Engineer: The target is isochorismatase from Corynebacterium: MIEQARIIGDIATITDTNPESLSADTVLADHGLDSLRLMTLVEDWRAAGVEIDYYEMFSLRTLGEWLEHLNVEQG

The starting antibody Fv is: VH: EVQLQQSGPELVKPGASVKISCKASGYTRKGQIINWVKQSHGKSLEWIGDIHPKFGSASYNQKFKARATLTVDKSSSTAYMELRSLTSEDSAVYYCVKLRQRRKRGKSFDVWGTGTTVTVSS VL: DIVMTQSPASLAVSLGQRATISCRASKSENELIHLLTHWYQQKPGQPPKLLIYLGSTLASGVPVRFSGSGSGTDFTLNIHPVEEEDVATYYCQHRDLVSYTFGSGTKLEIK

Predicted structure:
Amino acid sequence: MIEQARIIGDIATITDTNPESLSADTVLADHGLDSLRLMTLVEDWRAAGVEIDYYEMFSLRTLGEWLEHLNVEQG
Amino acid sequence: EVQLQQSGPELVKPGASVKISCKASGYTRKGQIINWVKQSHGKSLEWIGDIHPKFGSASYNQKFKARATLTVDKSSSTAYMELRSLTSEDSAVYYCVKLRQRRKRGKSFDVWGTGTTVTVSS
Amino acid sequence: DIVMTQSPASLAVSLGQRATISCRASKSENELIHLLTHWYQQKPGQPPKLLIYLGSTLASGVPVRFSGSGSGTDFTLNIHPVEEEDVATYYCQHRDLVSYTFGSGTKLEIK
């Protein structure tokens, strides 16, 4: 299980932004997230045990959508 | 079994609007994006846009942005796609799609709606 | 926008033989673009069905006689051996954070 604060921090780091400037409405592609950076985040989170893949994450646009998807209980 | 049920066929005049509904039957994962796809007869598929059912946020293919509106009714868990200023080129089958439904241990799959045929009379 | 060019438009193959369907992206925005390519099967009167995602991964319930491969901007769907139930139209698709583009389709028939 991955904490919300880590998700927000990882996104802020890879996009070189202030985590306090990110909100649920933030469209991540408009704030420096590209396909390669998304793949990097997913690989890091999979290494931490999160069961996701790129196909799922490419259908999500905003931080709020990402947090909802990643915080959904497995099974 | 999971299925996305869409409203029935539409016969409309040029210049009119159509509003197509899409509702999940059976178990589906909450919060997954609902996509809308157009398929013209004998032609390829085109993505219209998507909408998040919880947040109501929508994104559109630029080709459709001026004429399409995606909404959700949270109380009925129903998504809608409205297409305005119809022409004969809008005659097509329209699908709602959850392009990916995450499973804990399985491979990915998608869920396509039953399809709604729109015919724009000349 | 990325255009997906699919060939051939139609293909007739004998039962038990190999069908090969090609797809080409108009440009590459990422050296891993083949991982953003997916394949769909559509039988007459039915909605499309995901067949292969992320270039080569079989979707749930898809038999191993289907395979996908690619590198650079060139992608291939293979069906071997072809069976009667494979009569359908096949579409490639590119999907990234900003682009959702389908190929024009390849109709497969048994000869």

Analyst: Every structure and outcome here is a model's prediction, not a measurement.

Engineer: Numbering each chain sequentially, we start with heavy Lys54Glu, Arg103Met and Ser108Thr, plus light Leu54Phe. Lys54 salt-bridges target Glu68, Arg103 has no steady contact, Ser108 grazes target Asp53 and Tyr55, and Leu54 packs against target Tyr54 and Tyr55. Is predicted binding gained or reduced?

Analyst: Reduced, with no reliable pose. An acid facing target Glu68 may be repelled, though any of the substitutions could contribute.

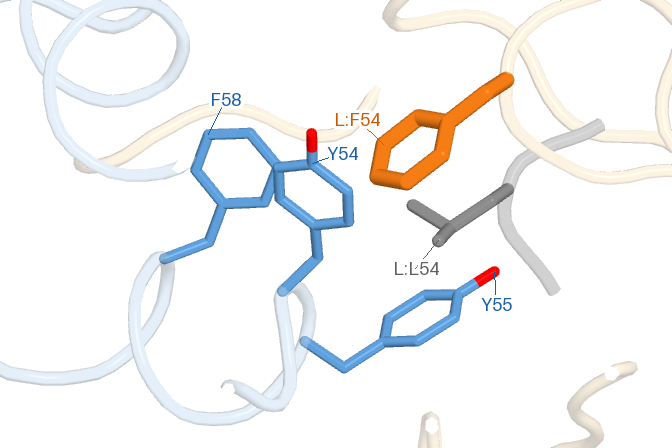
Light Leu54Phe beside target Tyr54, Tyr55 and Phe58, with the old side chain gray, the new orange and target residues blue. These views use one predicted model apiece and draw its polar contacts as dashes; the text counts only contacts that most of the models share.

Engineer: Next come heavy His52Asp, Arg100Phe and Arg102Asp, plus light Leu97Met. His52 rests on target Glu65, Arg100 brushes target Glu56, Arg102 is free, and Leu97 contacts target Leu33, Asp34, Leu38 and Phe58. Does predicted binding survive intact?

Analyst: Yes, about unchanged, so we keep the starting design. The pose shifts, and Met97 gains a backbone hydrogen bond to target Ser35, but Asp52 sits near the like-charged Glu65. These effects may cancel.

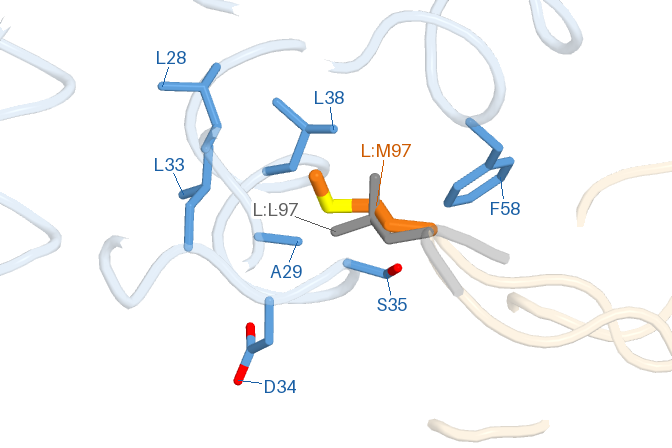
Light Leu97Met near target Ala29, Leu33, Asp34, Ser35, Leu38 and Phe58.

Engineer: Now light Leu97Met comes with heavy Ser57Thr, where serine hydrogen-bonds to target Arg61 and Glu65. Is that a predicted gain, loss or neutral?

Analyst: A gain, and this becomes the working design. Thr57 keeps only the Glu65 bond. Met97 retains leucine's contacts and adds target Ala29 and Ser35, again with the backbone bond. Its longer, flexible side chain probably fits this patch better.

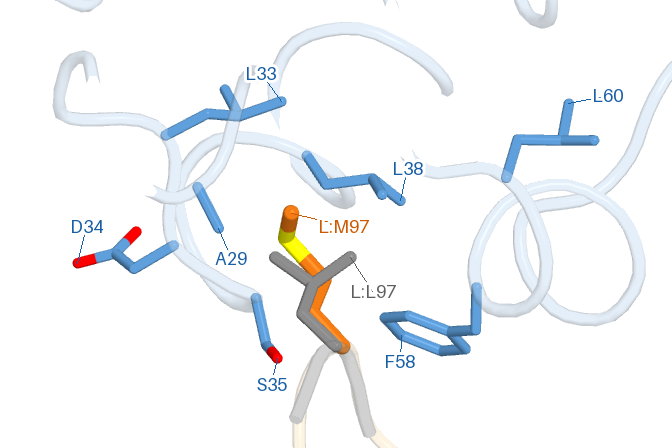
Light Leu97Met among target Ala29, Leu33, Asp34, Ser35, Leu38, Phe58 and Leu60.

Engineer: Take heavy Ser59Thr with light Leu35Asp, Tyr53Pro and Leu54Met. Heavy Ser59 bonds to target Arg61, while the light residues cover target Met39, Tyr55 and the Asp53–Tyr55 stretch, respectively. Does predicted binding rise or fall?

Analyst: It falls, and the pose moves. Met54 trades Tyr55 for target Met39 and Phe58, Pro53 hardly reaches Tyr55, and heavy Asp50 loses its salt bridge to Arg61. Loosening both anchors plausibly hurts.

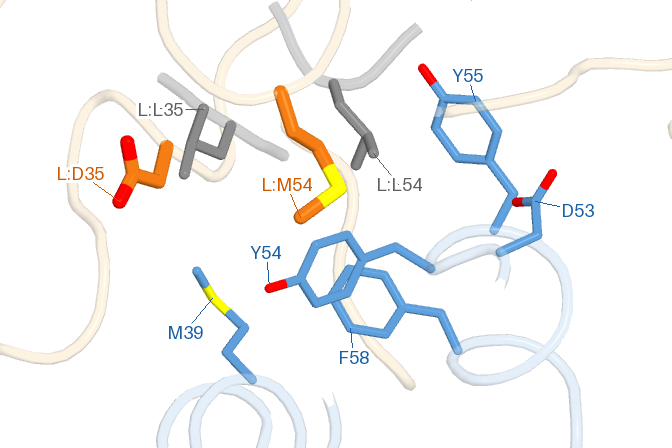
Light Leu54Met and Leu35Asp near target Met39, Asp53, Tyr54, Tyr55 and Phe58.

Engineer: Heavy Thr57Ser reverts the residue bonded to target Glu65, and heavy Arg105Tyr removes a salt bridge to target Glu51. Does modelled binding hold up?

Analyst: Yes, about level, so the working design stays. Ser57 still bonds to Glu65, while Tyr105 makes no steady contact. Either hydroxyl residue seems adequate, and the Glu51 bridge looks dispensable.

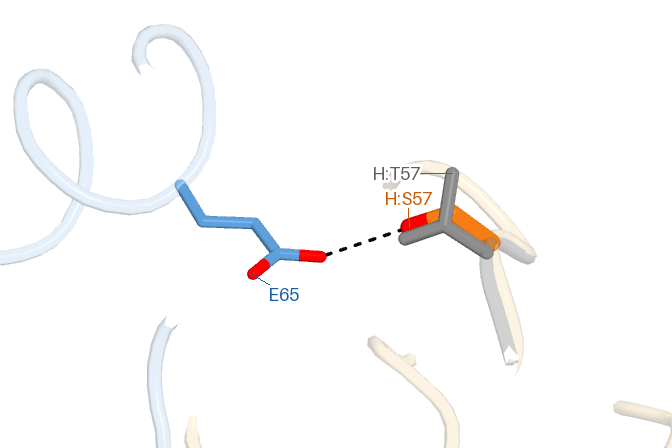
Heavy Thr57Ser beside target Glu65.

Engineer: Consider heavy Arg29Ser, His52Asn, Arg103Glu and Phe109Thr. Arg29 pairs with target Glu56 and Glu73, His52 contacts target Glu65, and the others lack steady contacts. How would you label the prediction?

Analyst: A large loss, without a trustworthy pose. Removing positive charge near an acidic surface may contribute, but no single cause is isolated.

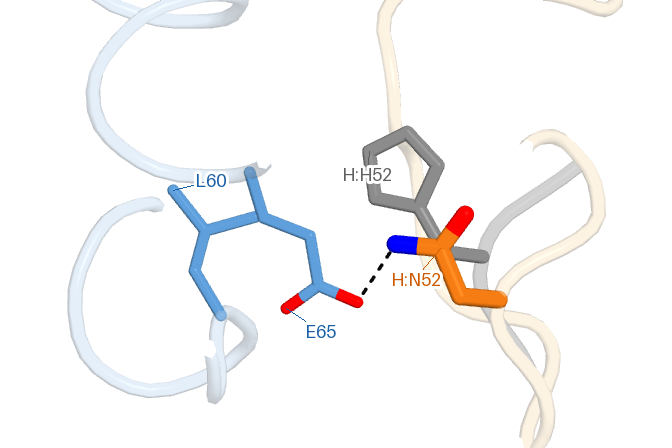
Heavy His52Asn near target Leu60 and Glu65.

Engineer: What about heavy Ile33Leu and Leu99Val? Ile33 packs against target Ser59 and Leu60, and Leu99 against target Tyr55 and Glu56. Is expected binding gained or reduced?

Analyst: Sharply reduced, and no dependable pose emerges. Both substitutions stay hydrophobic, so branching or reach probably matters at one or both sites.

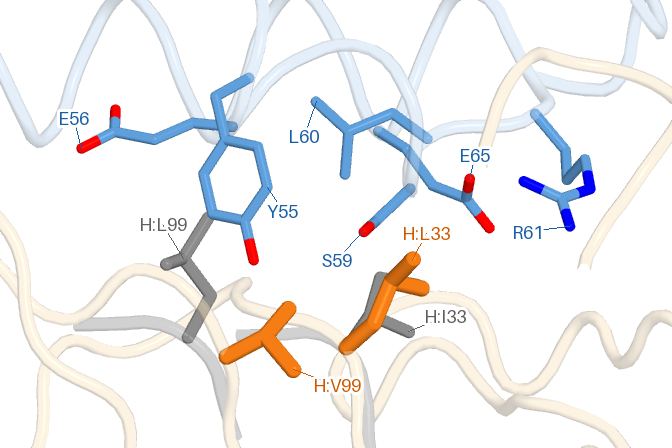
Heavy Ile33Leu and Leu99Val laid onto the earlier pose, near target Tyr55, Glu56, Ser59, Leu60, Arg61 and Glu65.

Engineer: This round combines heavy Gly31Val with light Ile33Asp, His34Ile and Arg95His. Only Arg95 has a steady contact, hydrogen-bonding to target Ser59. Does predicted binding survive?

Analyst: Yes, and it improves, so all four enter the working design. His95 lies against target Phe58, Val31 brushes target Glu68, and heavy Arg102 bridges target Glu56 and Glu73, though heavy Arg29 and Leu99 lose contacts. Ring packing on Phe58 may help, but the credit is shared.

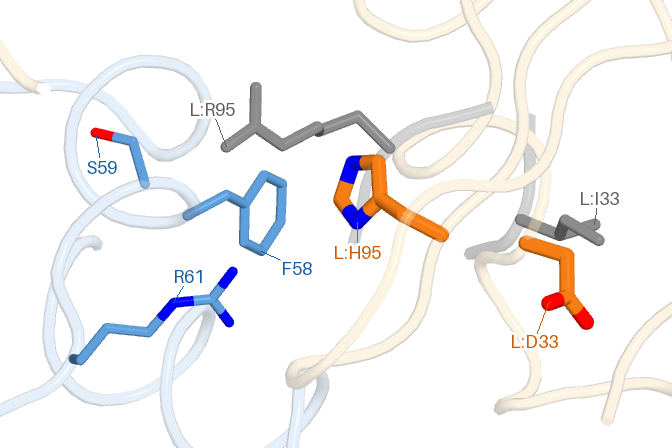
Light Arg95His and Ile33Asp, with target Phe58, Ser59 and Arg61.

Engineer: Next are heavy Arg29Asn, Val31Leu and Arg100Asp, with light His95Ile. Arg29 and Val31 graze target Val72 and Glu68, Arg100 contacts target Tyr55 and Ser59, and His95 meets target Phe58. Gain, loss or neutral in the model?

Analyst: A large loss, with no credible pose. Placing an acid near target Glu56 and removing the histidine ring are both possible causes.

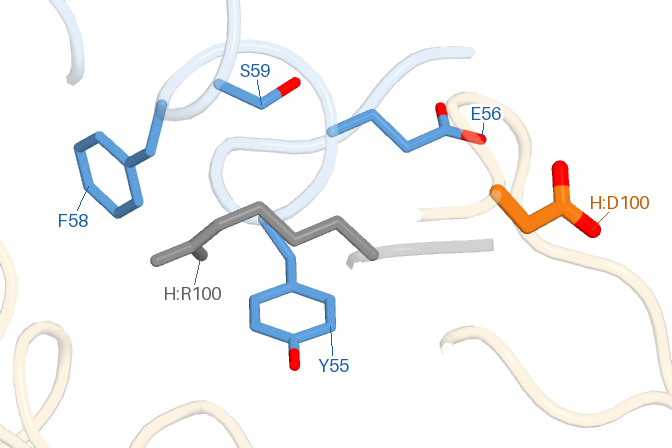
Heavy Arg100Asp laid onto the earlier pose, near target Tyr55, Glu56, Phe58 and Ser59.

Engineer: Heavy Thr57Lys changes the residue bonded to target Glu65. Light Asn30Thr changes one that bonds to target Ser35 and touches target Leu36. Which way does predicted binding move?

Analyst: Far down, leaving the pose uncertain. Despite its complementary charge, lysine may be too long where serine and threonine fit, or Asn30's bond may be missed.

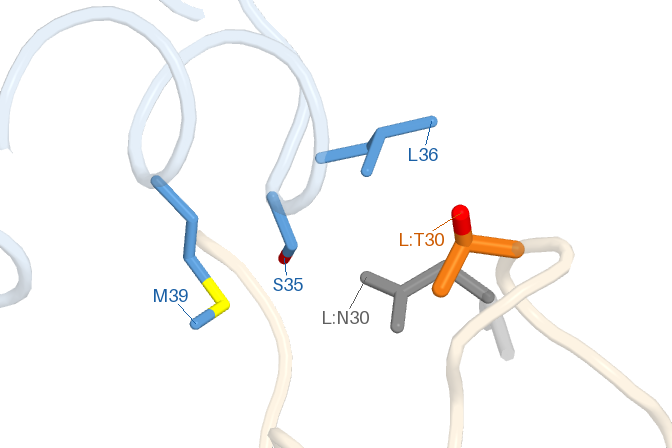
Light Asn30Thr near target Ser35, Leu36 and Met39.

Engineer: Heavy Arg102Gly removes the bridges to target Glu56 and Glu73, and light Tyr100Trp enlarges a residue skimming target Phe58, Ser59 and Arg61. Does computed binding stay intact?

Analyst: No, it weakens. Gly102 has no steady contact, Trp100 only brushes Ser59, and light Asn30 loses its bond to target Ser35. The missing charge, glycine's flexibility or tryptophan's bulk could be responsible.

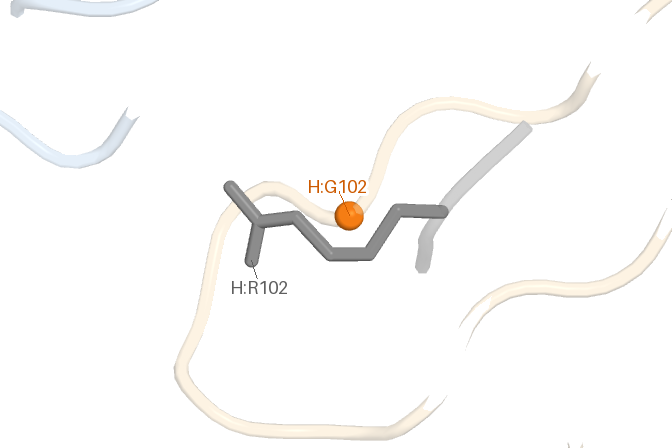
Heavy Arg102Gly, with the old binder laid onto the new pose and no target residue close enough to draw.

Engineer: Now take heavy Ser108Leu and light Val98Leu. Ser108 touches target Tyr55, and Val98 makes a backbone hydrogen bond to target Arg61. Which label does the prediction get?

Analyst: Gain, and both join the working design. Leu108 covers Tyr55 and target Glu56, and heavy Leu99 returns to Tyr55, while Leu98 only grazes target Ala29. Better burial of the tyrosine may outweigh the loss of heavy Arg102's salt bridges.

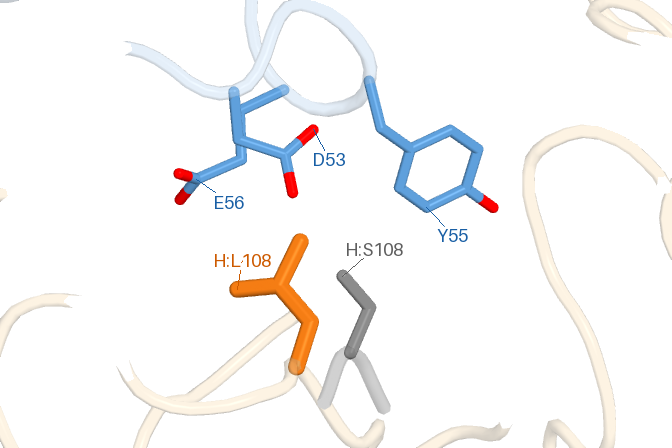
Heavy Ser108Leu beside target Asp53, Tyr55 and Glu56.

Engineer: Heavy Leu99Val now comes with light Leu32Asp. These leucines rest on target Tyr55 and Met39, respectively. Is predicted binding gained or reduced?

Analyst: Greatly reduced. Val99 still meets Tyr55, but Asp32 scarcely touches Met39. A charged group probably suits methionine poorly, though valine may also cost something.

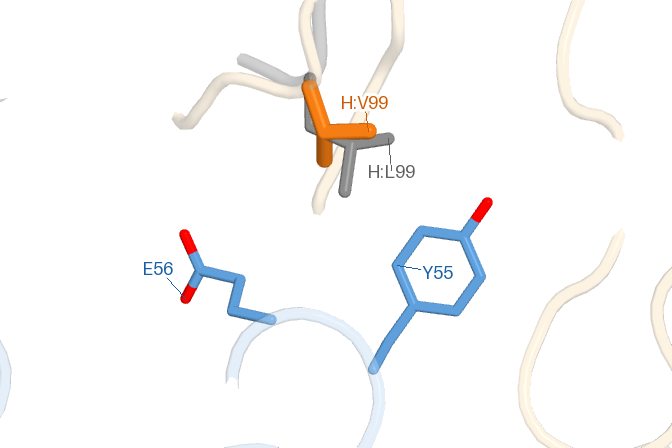
Heavy Leu99Val near target Tyr55 and Glu56.

Engineer: Suppose heavy Leu99Val is paired instead with heavy Gln32Asn, shortening a residue that hydrogen-bonds to target Glu56. Does expected binding survive?

Analyst: No, it weakens greatly. Asn32 seems too short for that bond, and heavy Arg29 and Lys104 lose their links to target Glu73 and Gly75. Val99 still contacts Tyr55, but it appears in three large losses, making it suspect although it never occurs alone.

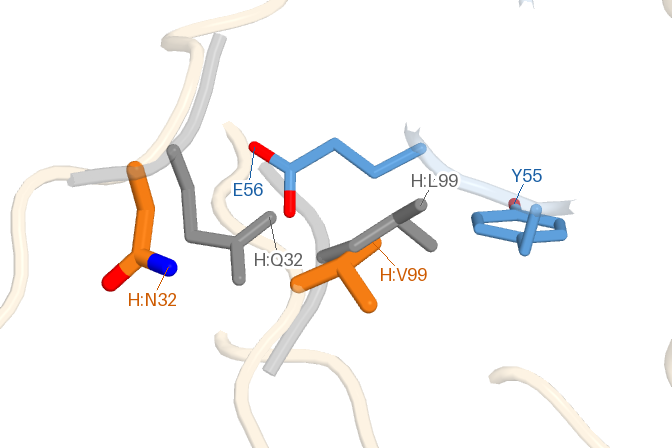
Heavy Leu99Val and Gln32Asn near target Tyr55 and Glu56.

Engineer: Neither heavy Phe109 nor light Thr57 steadily touches the target. Is heavy Phe109Thr with light Thr57Asn a predicted gain, loss or neutral?

Analyst: A large loss. Neither new residue makes steady contact, and heavy Lys104 loses its bond to the backbone of target Gly75. That hardly explains the size of the drop; Phe109 may support its loop from within.

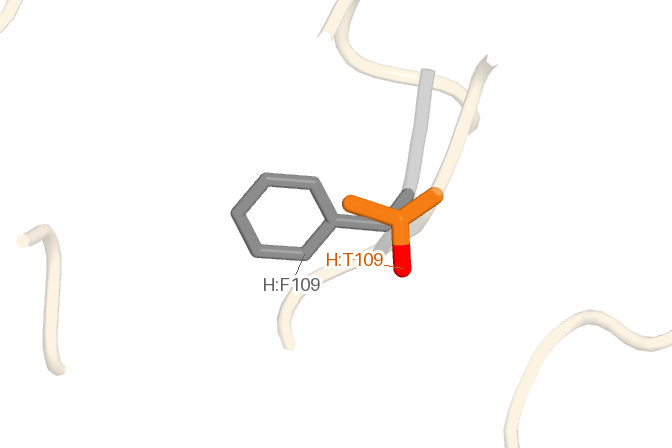
Heavy Phe109Thr, with no target residue close enough to draw.

Engineer: Which design comes out best overall?

Analyst: The working design from round twelve, predicted to bind far better than the start, with a confidently modelled interface. It carries heavy Gly31Val, Ser57Thr and Ser108Leu, and light Ile33Asp, His34Ile, Arg95His, Leu97Met and Val98Leu.

Its sequence is: VH: EVQLQQSGPELVKPGASVKISCKASGYTRKVQIINWVKQSHGKSLEWIGDIHPKFGTASYNQKFKARATLTVDKSSSTAYMELRSLTSEDSAVYYCVKLRQRRKRGKLFDVWGTGTTVTVSS VL: DIVMTQSPASLAVSLGQRATISCRASKSENELDILLTHWYQQKPGQPPKLLIYLGSTLASGVPVRFSGSGSGTDFTLNIHPVEEEDVATYYCQHHDMLSYTFGSGTKLEIK

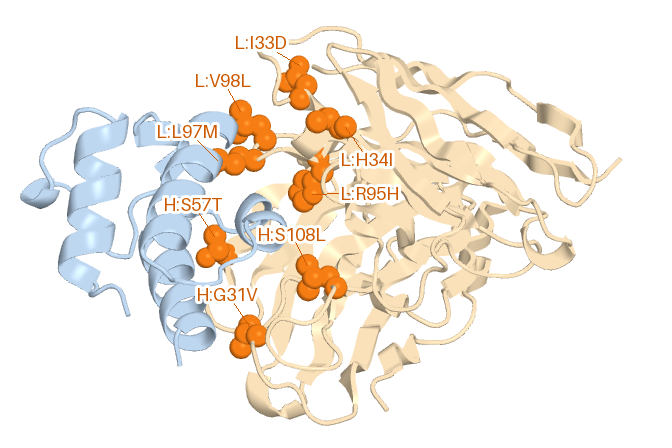
The final complex, with the target pale blue, the binder pale orange and side chains that differ from the start as orange spheres.

Engineer: So what does this target want from a binder?

Analyst: The predictions favor hydrophobic and aromatic cover for target Tyr54, Tyr55, Phe58 and Met39. Heavy Leu99 and Leu108 and light His38, Tyr53 and Leu54 surround Tyr55. Light Leu32 and Leu35 cover Met39, light Leu36 and His95 meet Phe58, and a flexible light Met97 fills the patch around target Leu33 and Leu38.

Around that core, they favor complementary polar groups: heavy Asp50 for target Arg61, heavy Lys54 for target Glu68, heavy Arg29 and Lys30 for target Glu73, heavy Gln32 for target Glu56, and a small hydroxyl residue at heavy 57 for target Glu65.

With the caveat that substitutions always come in groups, the predictions disfavor acids facing the target's glutamates or Met39, shortening heavy Gln32 or Leu99, and replacing heavy Phe109 just because it makes no steady contact.